Client: The target is an arginine transporter from Rhodobacterales: MRAAILGLSLTLMLGGVAPAQADAIKRACIDSGRTGANYALCGCIQSVANQTLSRSEQRKAASFFAEPHRAQEVRQSDRASDERFWTRYRQFGAVAQNACS

The starting nanobody, numbered sequentially along its chain, is: QVQLVESGGGLVQPGGSLRLSCVASGTTPIWYWMQAMGWFRQAPGKEREGLSRITLGDGGGTSYSDSVKGRFTISRDNAKNTVYLQMNSLKPEDTAVYYCARGFLFRQSGVSYNYWGQGTQVTVSS

Consultant: All the structures and outcomes here are computed predictions, not measurements.

Client: What's the predicted effect of the binder changes G26Y+F104W on binding?

Consultant: Negative. In the parent, the best design so far, G26 in CDR1 hydrogen-bonds through its backbone to target S101, and F104 in CDR3 lies against target R90, G93, A94 and Q97. Larger rings may not fit, but the mutant has no reliable pose to show it.

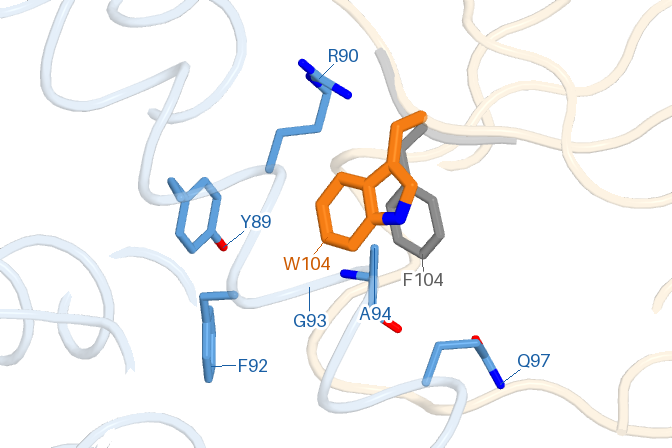
F104W overlaid on the parent's pose, with the old side chain gray, the new one orange and target residues, including R90, G93 and Q97, blue. These views use one predicted model apiece and draw its polar contacts as dashes; a bond that most other predictions lack is treated as absent in the text.

Client: Is T55W+R107Q expected to reduce binding?

Consultant: Yes, it is. Binder T55 only grazes target R75, whereas R107 forms salt bridges with target D78 and E83. Losing that charge is a plausible cause, though the added tryptophan could also contribute.

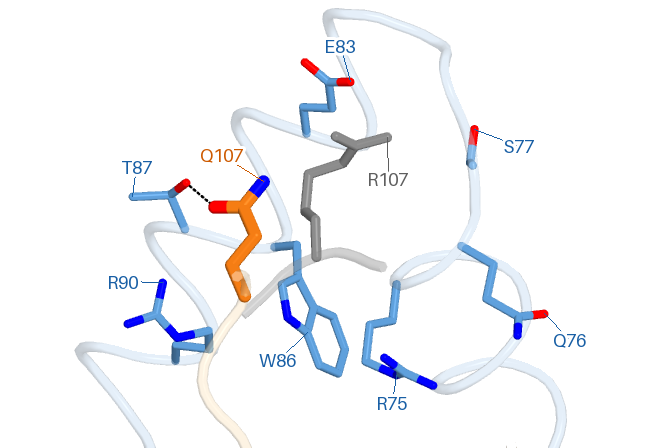
R107Q, with target S77, E83 and W86.

Client: Does the W33F mutant bind more tightly than the parent?

Consultant: No, less tightly, by prediction. Binder W33 nestles among target R34, F64, F65, P68 and A71 and hydrogen-bonds to Y89. Phenylalanine is smaller and lacks the ring NH, so it probably sacrifices both packing and that bond.

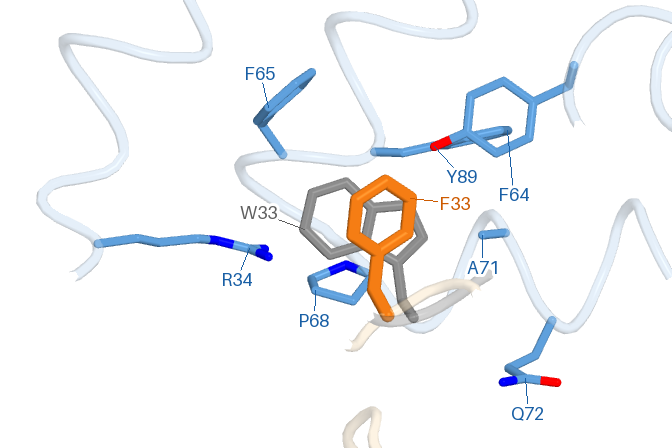
W33F, with target F64, F65, P68 and Y89.

Client: How would you characterise I30W+F104V?

Consultant: Impaired binding is predicted. The parent's I30 touches target R34, I45 and F65. Tryptophan adds bulk there, while valine at 104 would cover less of the target helix. Without a dependable pose, this mutant alone cannot separate the effects.

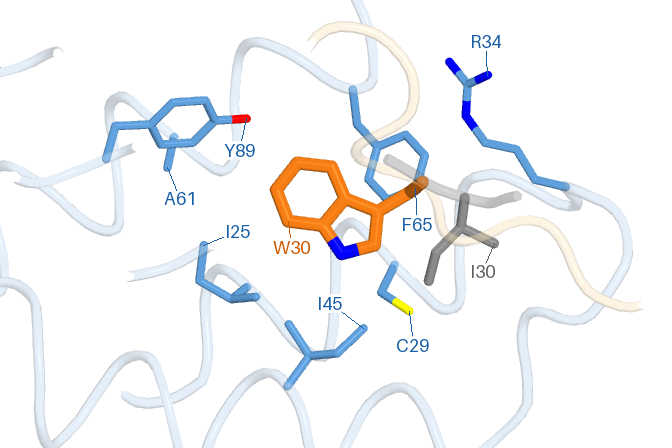
I30W, with target R34, I45 and F65.

Client: What does G60R+L105R do to affinity?

Consultant: It reduces predicted affinity. Binder G60 sits at the edge of target Q72 and R75, and L105 rests against that same arginine. Both changes bring positive charge near it, so repulsion is a reasonable guess.

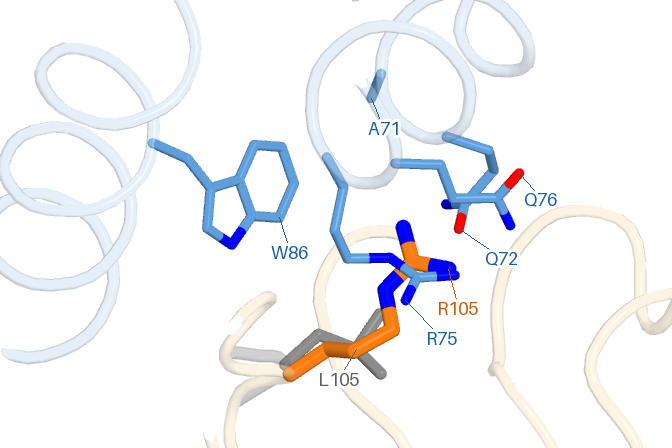
L105R overlaid on the parent's pose, with target Q72, R75 and W86.

Client: Is I30Q+F104T worse at binding than the parent?

Consultant: Yes, it is predicted to be worse, and it cannot be placed with confidence. Both changes put polar side chains where hydrophobic ones meet the target, which may weaken packing at either site.

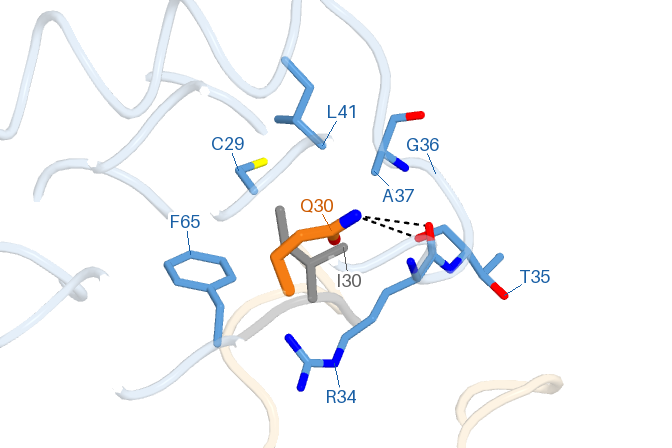
I30Q, with target R34, L41 and F65.

Client: What's the computed effect of I30W+T55H?

Consultant: Neutral. Binder W30 keeps isoleucine's partners and adds target C29 and L41, while H55 hydrogen-bonds to target R75. The extra contacts bring no clear benefit, so the parent stays. Tryptophan can evidently fit at 30, which casts suspicion on F104V in the earlier pairing.

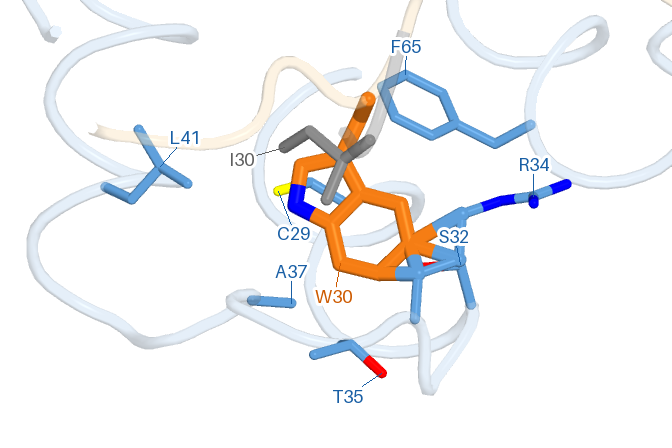
I30W, with target C29, R34, L41 and F65.

Client: Does M34W reduce binding?

Consultant: Yes, predicted binding falls. Binder M34 tucks against target W86, Y89 and G93. A flexible methionine probably suits that space better than a broad, rigid ring.

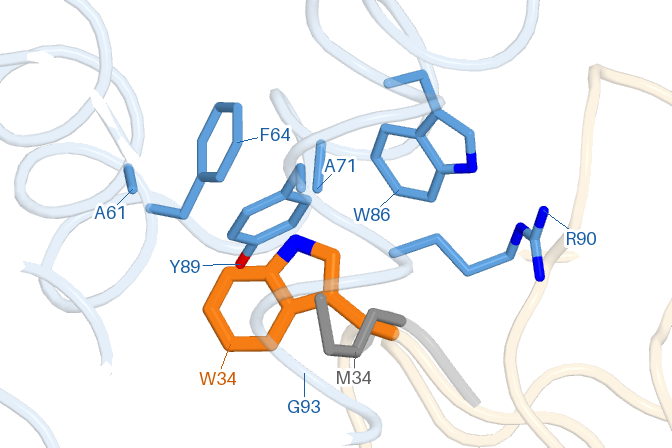
M34W overlaid on the parent's pose, with target W86, Y89 and G93.

Client: Is D58Y+R107D predicted to bind more tightly than the parent?

Consultant: No, less tightly. Binder D58 hardly reaches target H69 and Q72, but R107D puts an acid beside target D78 and E83. As with R107Q, I suspect that acidic patch prefers a positive partner, though neither change appears alone.

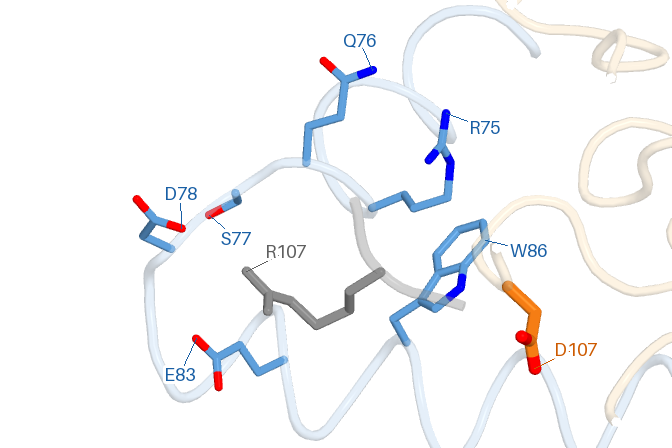
R107D overlaid on the parent's pose, with target D78, E83 and W86.

Client: Characterise the outcome of W31R.

Consultant: Impaired binding, as modelled. Binder W31 occupies a largely hydrophobic patch of target I45, F92, G93, A96 and Q97, where burying a charge is likely costly.

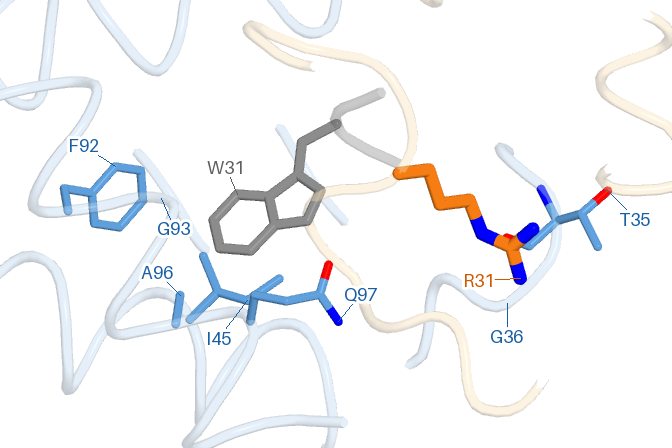
W31R overlaid on the parent's pose, with target I45, F92 and A96.

Client: What does W31F do to affinity?

Consultant: It raises predicted affinity, and this mutant becomes the parent. Binder F31 keeps target I45, F92 and A96 but here loses G93 and Q97, and binder I30 leaves target R34. Those losses don't explain the gain; perhaps the smaller ring sits more comfortably.

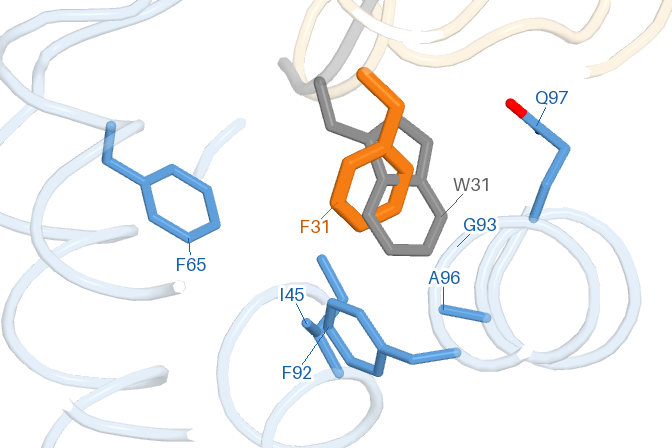
W31F, with target I45, F92 and A96.

Client: Is F106E worse at binding than this parent?

Consultant: No, it is predicted to be better, and it carries forward. Binder E106 still leans on target R90, and its backbone now hydrogen-bonds to target R75. An acid may suit these basic neighbours, although no salt bridge appears. Elsewhere, binder T28 engages target Q97, while R107 gains packing against target W86 and loses its salt bridge to D78.

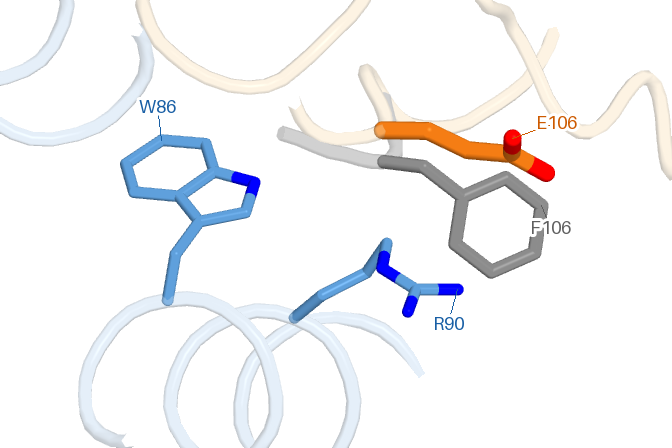
F106E, with target W86 and R90.

Client: What's the effect of F104I+E106W on binding?

Consultant: Strongly negative in the prediction. Binder I104 retains target R90 and A94 but loses G93 and Q97. W106 still touches target R90, without the negative charge or the backbone bond to R75. Either change could account for the drop, and neither is kept.

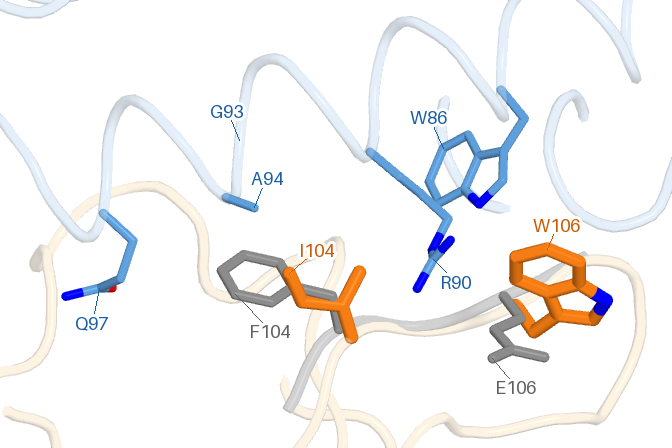
F104I+E106W, with target R90, G93, A94 and Q97.

Client: Does M34I reduce binding?

Consultant: Yes, it reduces computed binding. Isoleucine holds on to target W86 and Y89 but no longer meets R90 and G93. Taken with M34W, this suggests the site favors a long, unbranched side chain.

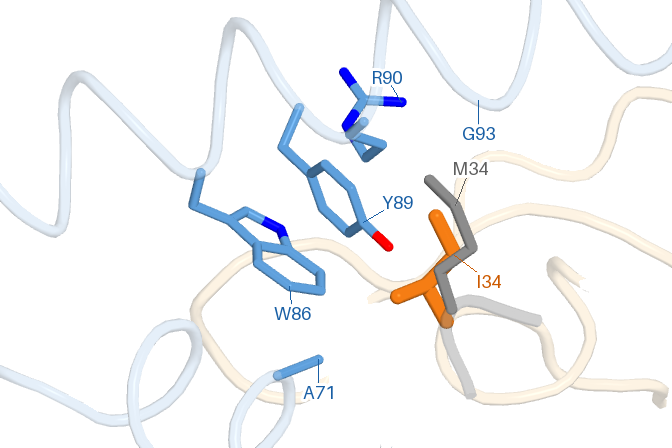
M34I, with target W86, Y89, R90 and G93.

Client: Does P29E+Q108G bind more tightly than the parent?

Consultant: Yes, far more tightly by prediction, so both changes are kept. Binder P29 merely brushes target T35, whereas E29 packs against it and hydrogen-bonds to its backbone and side chain. G108 preserves the backbone bond to target R75, so glutamine's side chain seems dispensable. Binder Q1 also gains hydrogen bonds to target Q97 and N98, while binder G26 and T28 lose theirs to S101 and Q97. The new T35 bonds are a tempting explanation, but neither change is isolated.

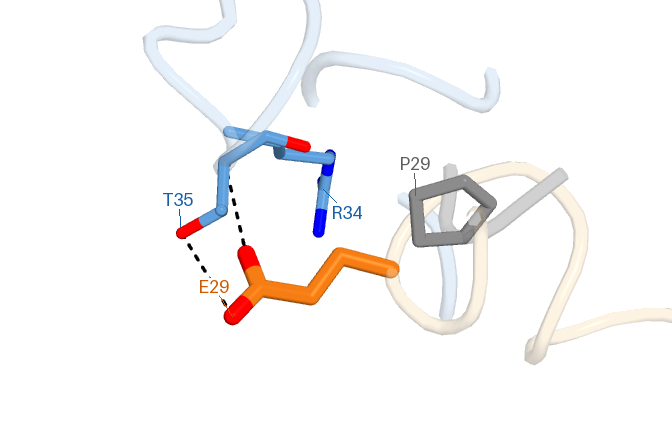
P29E, with target R34 and T35.

Client: How would you characterise T27N?

Consultant: Essentially unchanged binding is predicted, so the parent stays. Binder N27 keeps its backbone bond to target Q97 but gives up threonine's side-chain bond there and its packing against L41 and S101. Binder I30 picks up target A37, L41 and F65, which may compensate.

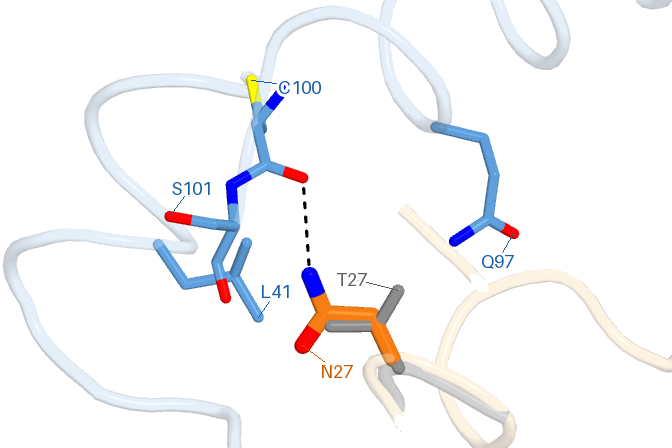
T27N, with target L41, Q97 and S101.

Client: Which design is best overall?

Consultant: The one carrying P29E+W31F+F106E+Q108G, predicted to bind far better than the start: QVQLVESGGGLVQPGGSLRLSCVASGTTEIFYWMQAMGWFRQAPGKEREGLSRITLGDGGGTSYSDSVKGRFTISRDNAKNTVYLQMNSLKPEDTAVYYCARGFLERGSGVSYNYWGQGTQVTVSS

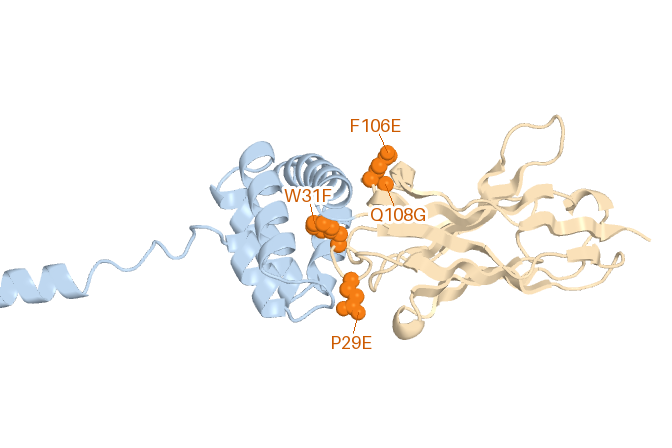
The whole final complex, with the target pale blue, the binder pale orange and side chains that differ from the start as orange spheres.

Client: What does this target want from a binder?

Consultant: The predictions favor closely fitted hydrophobic side chains against its helices: phenylalanine at 31 beside target I45 and F92, tryptophan at 33 bonding to Y89, methionine at 34 against W86, and probably phenylalanine at 104 along R90 to Q97.

Around that core they favor glutamate at 106 near target R90. On the weaker evidence of paired changes, they also favor glutamate at 29 by target T35 together with glycine at 108, leucine at 105, and arginine at 107 facing target E83. Binder positions 27 and 30 allow some latitude.

They argue against arginine at 31, a smaller ring at 33, bulk or branching at 34 and, tentatively, positive charge near target R75. Extra contacts alone do not ensure better predicted binding.